# Reading the interface of a minibinder for a tRNA methyltransferase

The target is a tRNA methyltransferase from Parageobacillus caldoxylosilyticus, possibly just one domain of it. Its site is largely helical, with hydrophobic side chains beside a stretch of polar and acidic ones.

Target sequence: MNFYQQLVQQKLKTITPEELVSYSHDYNIPLTVEQAKKILHIARTNKINVFDPQERKKWVKELAKITSPQVAKKANELFLKFVNKK

The binder has 93 residues and faces this site with its second and third helices.

Starting design: SEEVVRFLRRNASRILAEINELRDLVRARKIGPKDFLRRGQRLVDQAFALRLTVVNRAAPYPDAERVREQAKNALEFLLDQIDDVADEFEAQQ

Computed backbone of the complex, before any changes:
Amino acid sequence: MNFYQQLVQQKLKTITPEELVSYSHDYNIPLTVEQAKKILHIARTNKINVFDPQERKKWVKELAKITSPQVAKKANELFLKFVNKK
Amino acid sequence: SEEVVRFLRRNASRILAEINELRDLVRARKIGPKDFLRRGQRLVDQAFALRLTVVNRAAPYPDAERVREQAKNALEFLLDQIDDVADEFEAQQ
Repeated sequence: MNFYQQLVQQKLKTITPEELVSYSHDYNIPLTVEQAKKILHIARTNKINVFDPQERKKWVKELAKITSPQVAKKANELFLKFVNKK
Repeated sequence: SEEVVRFLRRNASRILAEINELRDLVRARKIGPKDFLRRGQRLVDQAFALRLTVVNRAAPYPDAERVREQAKNALEFLLDQIDDVADEFEAQQ
């Protein structure tokens, strides 16, 4: 995990459900506060490394269960955009 | 709400100046990995907090969506700058 990835991973540990809902709104990813709570709880309990492709693939499946396949696909595309900017 | 936009601009500029200070330390080879991560995390936290504060302050105004877009763009810009500094630091390791 490179230095920028470590900074992002640390932010993911501290983000609140309300902050996640607010941020996701900017990218047209509709979340309820209850969905955000479930997302963050599962991510933190399973200590998901979103930069590992296999772990991210499993995570996208969990996102789809909490939200929908369309929302999970959009969230994954947004994540890849931030990670792979170059 | 011009006041909220001025707040965004002033604080985004302050955070950018701190990013540039970190960049200077990296280029001078005056910072180690632990201190880089500590300072980088503080800057990431400040950038996200600025966006959230601006979004919340703009919410009651008719131009809230325009201000939200500006806050989003400022956050993306600041994170890009931090990413660039992190890439420079990574290349030295």

All structures and outcomes here come from computation, not from an assay. Each trial alters the working design, meaning the best so far. Every swap is in the binder.

## 1. F36H

Does F36H weaken or strengthen the binder's grip?

Prediction: It weakens it greatly.

On helix 2, F36 rests against target F3. With histidine there, the model cannot place the binder reliably. A smaller, more polar ring is probably a poor partner for phenylalanine.

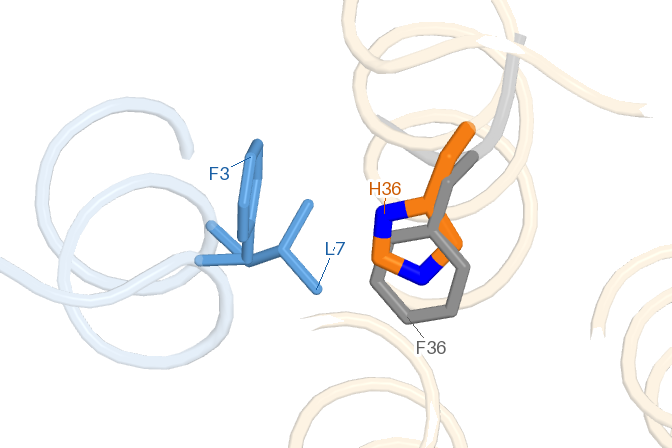
F36H near target F3 and L7, with the old side chain gray, the new one orange and target residues blue. The close-ups each come from a single predicted structure, whose polar contacts are dashed; the text follows the consensus of the predictions, so the two can differ.

## 2. D45S and K72E

Is the variant with D45S and K72E predicted to be the better binder?

Prediction: No, it is far worse.

D45 on helix 2 only grazes target K11 and T14, and serine finds no lasting partner. K72 on helix 3 lies against target D26 and Y27. Glutamate hydrogen-bonds to Y27 but brings negative charge close to D26, and nearby contacts with target S22 and Y23 disappear. Repulsion is plausible, though either swap could contribute.

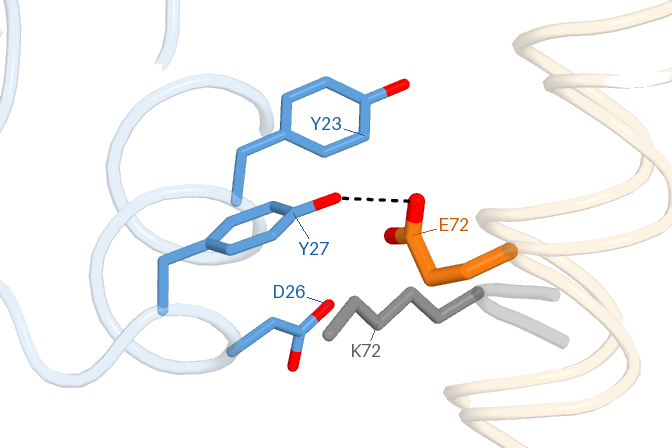
K72E with target Y23, D26 and Y27.

## 3. V44I and F89M

Say we build in V44I and F89M. Gain, loss or no real change?

Prediction: A gain, and both swaps enter the working design.

Position 44 on helix 2 still touches target L7 and K11, and position 89 on helix 3 still touches target F3. Binder D45 gains a salt bridge to K11 and a hydrogen bond to target T14, while binder I82 slips off target Y4. Isoleucine's extra carbon or methionine's flexibility may improve the fit, but we cannot separate them.

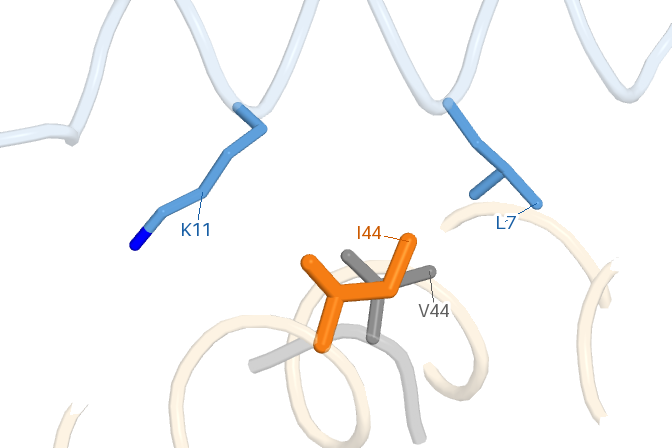
V44I with target L7 and K11.

## 4. I44N

Would I44N tighten or loosen the hold?

Prediction: It loosens it.

Isoleucine nestles against target L7 and K11, whereas asparagine hardly reaches them. A polar amide seems ill suited to a surface made of leucine and lysine's carbon stem.

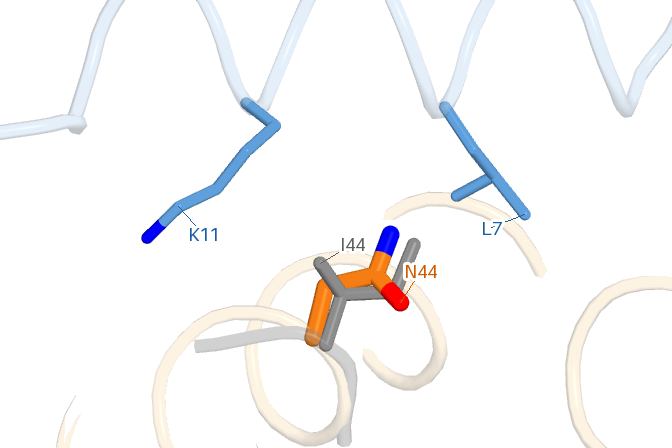
I44N beside target L7 and K11.

## 5. K72Y and E90V

Should we expect a better binder from K72Y with E90V?

Prediction: No, a much worse one.

These helix 3 swaps replace the lysine beside target D26 and Y27, and the glutamate that touches target N2 and hydrogen-bonds to the F3 backbone. Valine cannot make that bond, and tyrosine lacks the positive charge. No dependable bound arrangement emerges, so the cause stays uncertain.

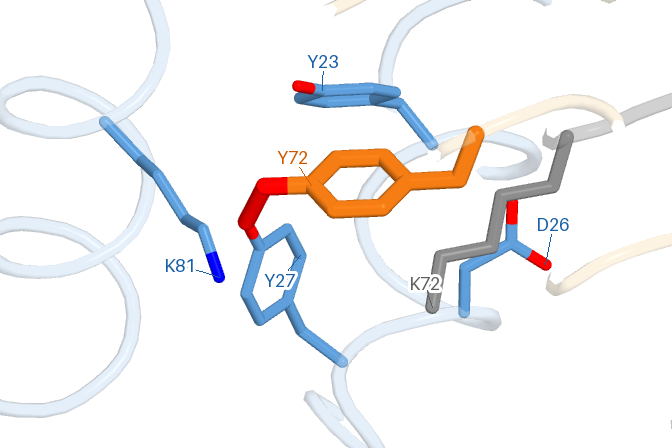
K72Y with target Y23, D26, Y27 and K81.

## 6. G40Q and A49R

Suppose we introduce G40Q and A49R. Does binding rise, fall or hold?

Prediction: It falls sharply.

On helix 2, G40 just brushes target L7, and A49 target E19. With both enlarged, the model finds no convincing complex. One or both positions may need to stay small for the helix to approach.

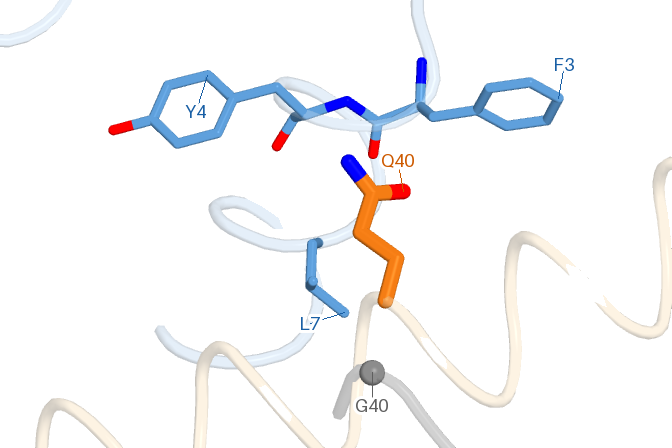
G40Q near target F3, Y4 and L7.

## 7. D83F

Does D83F make the grip weaker or stronger?

Prediction: Stronger, so F83 joins the working design.

On helix 3, D83 touches target Y4 and forms a salt bridge with target K85. Phenylalanine gives up the bridge, keeps Y4 and reaches target V8. Covering this hydrophobic patch appears to be worth more than the charge pair.

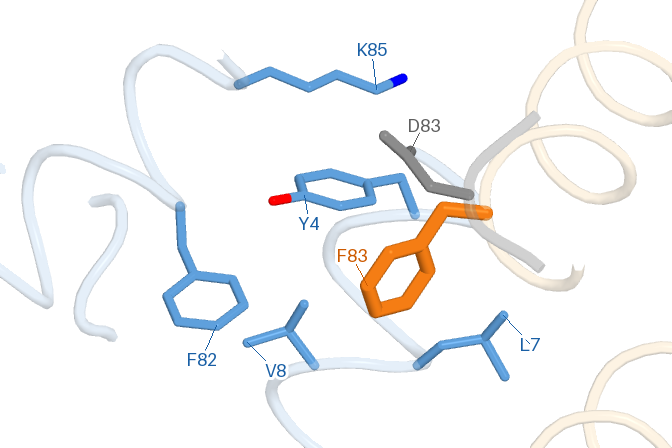
D83F with target Y4, L7, V8, F82 and K85.

## 8. L52V and E76D

Is the L52V and E76D variant expected to bind better?

Prediction: No, it binds less well.

Both side chains shorten yet keep their partners: target E18 and E19 for position 52 on helix 2, and a hydrogen bond to target Y27 for position 76 on helix 3. Binder R68, however, loses its hydrogen bonds to target S22, perhaps through a small shift caused by either swap.

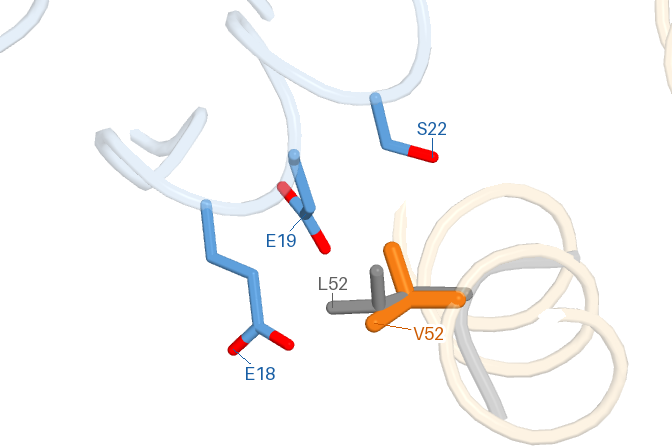
L52V with target E18, E19 and S22.

## 9. D80E

Say we make D80E. Gain, loss or no real change?

Prediction: No real change, so D80 stays.

In the working design, this helix 3 position has no consistent target partner. Glutamate keeps the charge and, despite its length, finds none either.

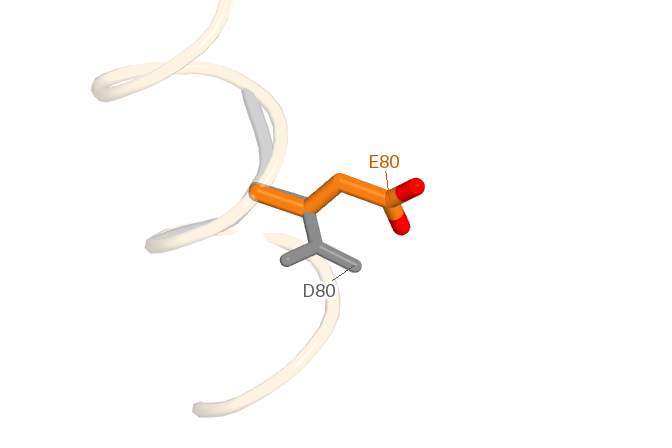
A close-up of D80E, with no target residue near enough to draw.

## 10. Q46E

Will Q46E strengthen or weaken the hold?

Prediction: Neither, and we keep Q46.

Neither side chain at this helix 2 position steadily engages the target, which probably explains why the added charge matters little.

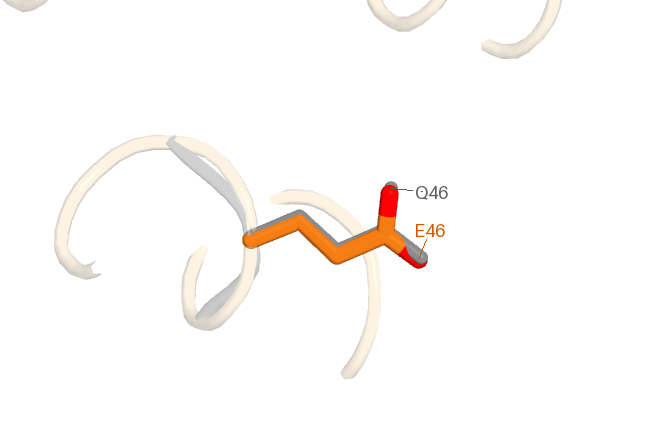
Q46E, with no target residue within drawing range.

## 11. F48Q and R68S

Do F48Q and R68S give a better predicted binder?

Prediction: No, a far poorer one.

F48 on helix 2 lies against target K11 and Y23. Glutamine keeps both and adds a hydrogen bond to K11, but has no aromatic face. R68 on helix 3 hydrogen-bonds to target S22, leans on H25 and pairs with D26, and serine does none of this. Hydrogen bonds to target T14 and E18 also vanish. Losing the arginine looks costly, but its share is unknown.

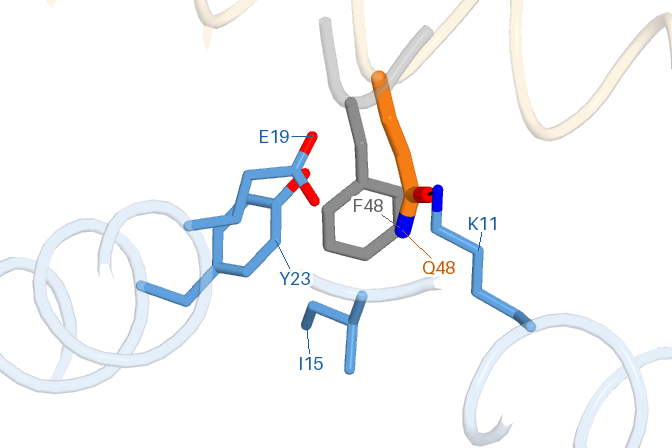
F48Q with target K11, I15, E19 and Y23.

## 12. R51E and L52F

Imagine R51E together with L52F. Does binding gain, lose or stay level?

Prediction: It stays about level, and neither swap is kept.

On helix 2, R51 hydrogen-bonds to target S22 and forms a salt bridge with D26. Glutamate gives up both and sets like charges close together. F52 retains target E18 and E19 and adds S22, while binder K72 gains a hydrogen bond to the D26 backbone. The new contacts might compensate, or R51 may matter less than it appears.

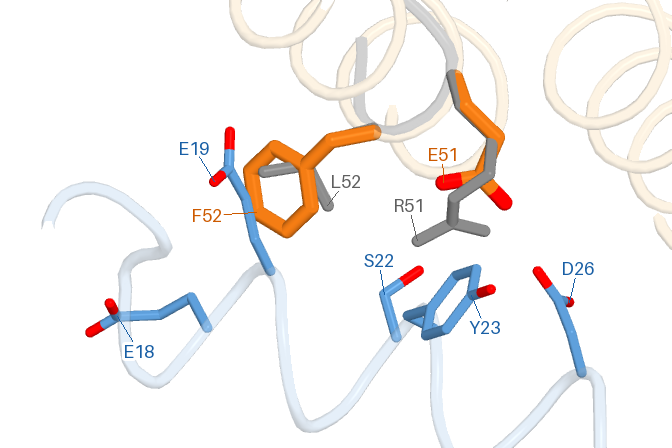
R51E and L52F with target E18, E19, S22, Y23 and D26.

## 13. I44F

Does I44F loosen or tighten the grip?

Prediction: It loosens it.

Phenylalanine still meets target L7 and K11, but binder F36 and L37 lose L7, and binder D45 loses target T14. A few contacts form elsewhere, yet the ring seems too bulky to let its neighbors settle.

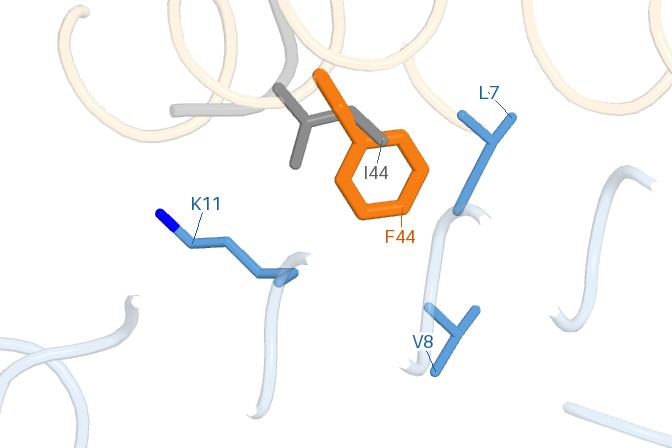
I44F with target L7, V8 and K11.

## 14. I82M and A86V

Is I82M with A86V expected to be the better binder?

Prediction: No, it is worse.

On helix 3, I82 skims target L7, and methionine makes no lasting contact. V86 keeps alanine's contact with target F3 and adds Y4. Meanwhile, binder F36 loses L7, F83 loses target V8, and D87 loses its bridge to target K85. Crowding by valine is possible, though methionine may contribute.

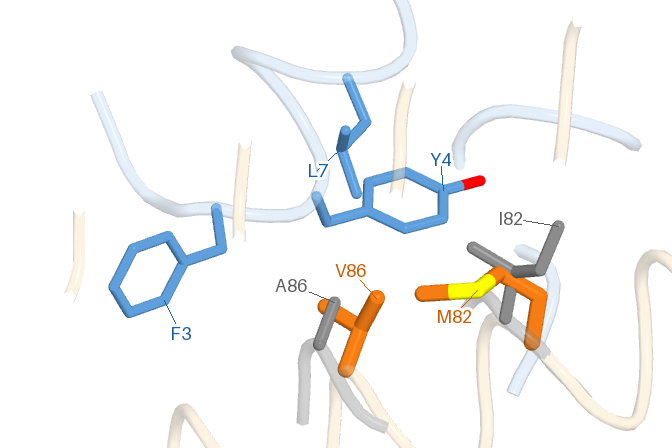
I82M and A86V near target F3, Y4 and L7.

## 15. I44D and M89V

Say we engineer I44D and M89V. Gain, loss or no real change?

Prediction: A loss.

Aspartate scarcely meets target L7 and K11, despite the lysine's opposite charge. V89 still touches target F3, but binder F36 no longer does. The result echoes I44N, although here the shorter side chain at 89 could also matter.

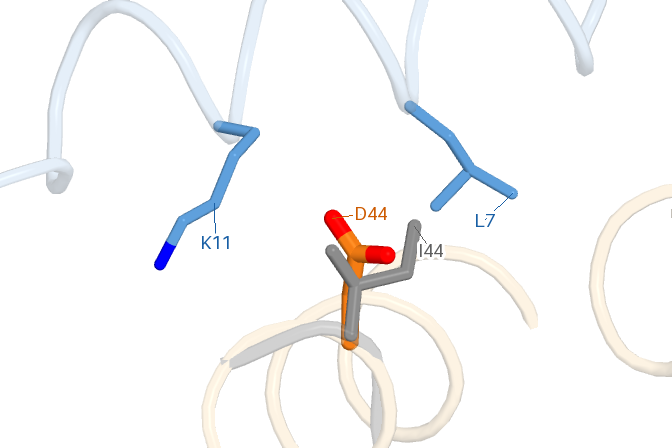
I44D beside target L7 and K11.

## 16. L52F

Does L52F alone strengthen or weaken the hold?

Prediction: Neither, so leucine remains.

The ring keeps target E18 and E19 and adds S22, while hydrogen bonds from binder N56 to E18 and from binder R68 to S22 disappear. Since L52F is roughly neutral with or without R51E, the R51 salt bridge seems dispensable, at least beside F52.

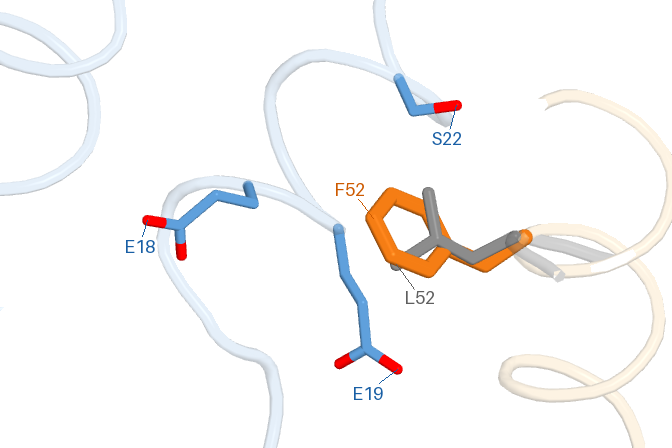
L52F with target E18, E19 and S22.

## What the target wants

The best design comes from trial 7 and carries V44I, D83F and F89M. It is predicted to bind far better than the start, with a confidently modelled interface.

Final design: SEEVVRFLRRNASRILAEINELRDLVRARKIGPKDFLRRGQRLIDQAFALRLTVVNRAAPYPDAERVREQAKNALEFLLDQIFDVADEMEAQQ

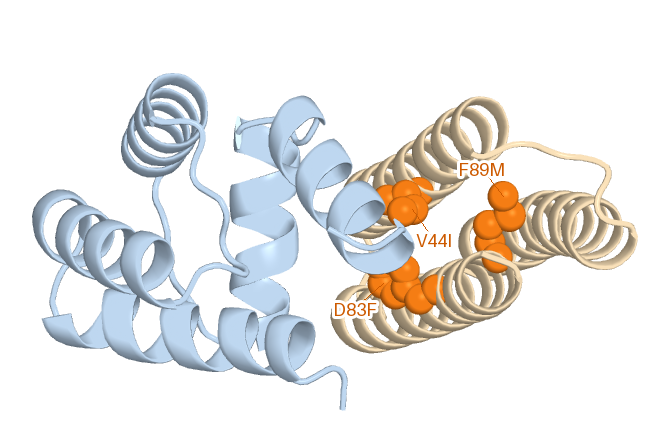
The whole final complex, with the target pale blue, the binder pale orange and side chains changed from the start as orange spheres.

The predictions favor hydrophobic cover for target F3, Y4, L7 and V8. In the binder, that means phenylalanine at 36 and 83 and a medium-sized aliphatic side chain at 44, where isoleucine beats both asparagine and phenylalanine. L37 and M89 extend this cover, and E90 bonds to the F3 backbone.

Farther along, the favored design sets binder D45 and F48 against target K11, R68 and K72 around target D26, and E76 beside target Y27. Evidence for these comes from paired swaps, so each one's importance is uncertain. The same caution applies to keeping binder positions 40, 49 and 86 small.

Binder positions 46 and 80 tolerate glutamate, and 52 accepts phenylalanine, without predicted benefit. The predictions argue against polar side chains at 36 and 44, and against added bulk that displaces neighboring contacts.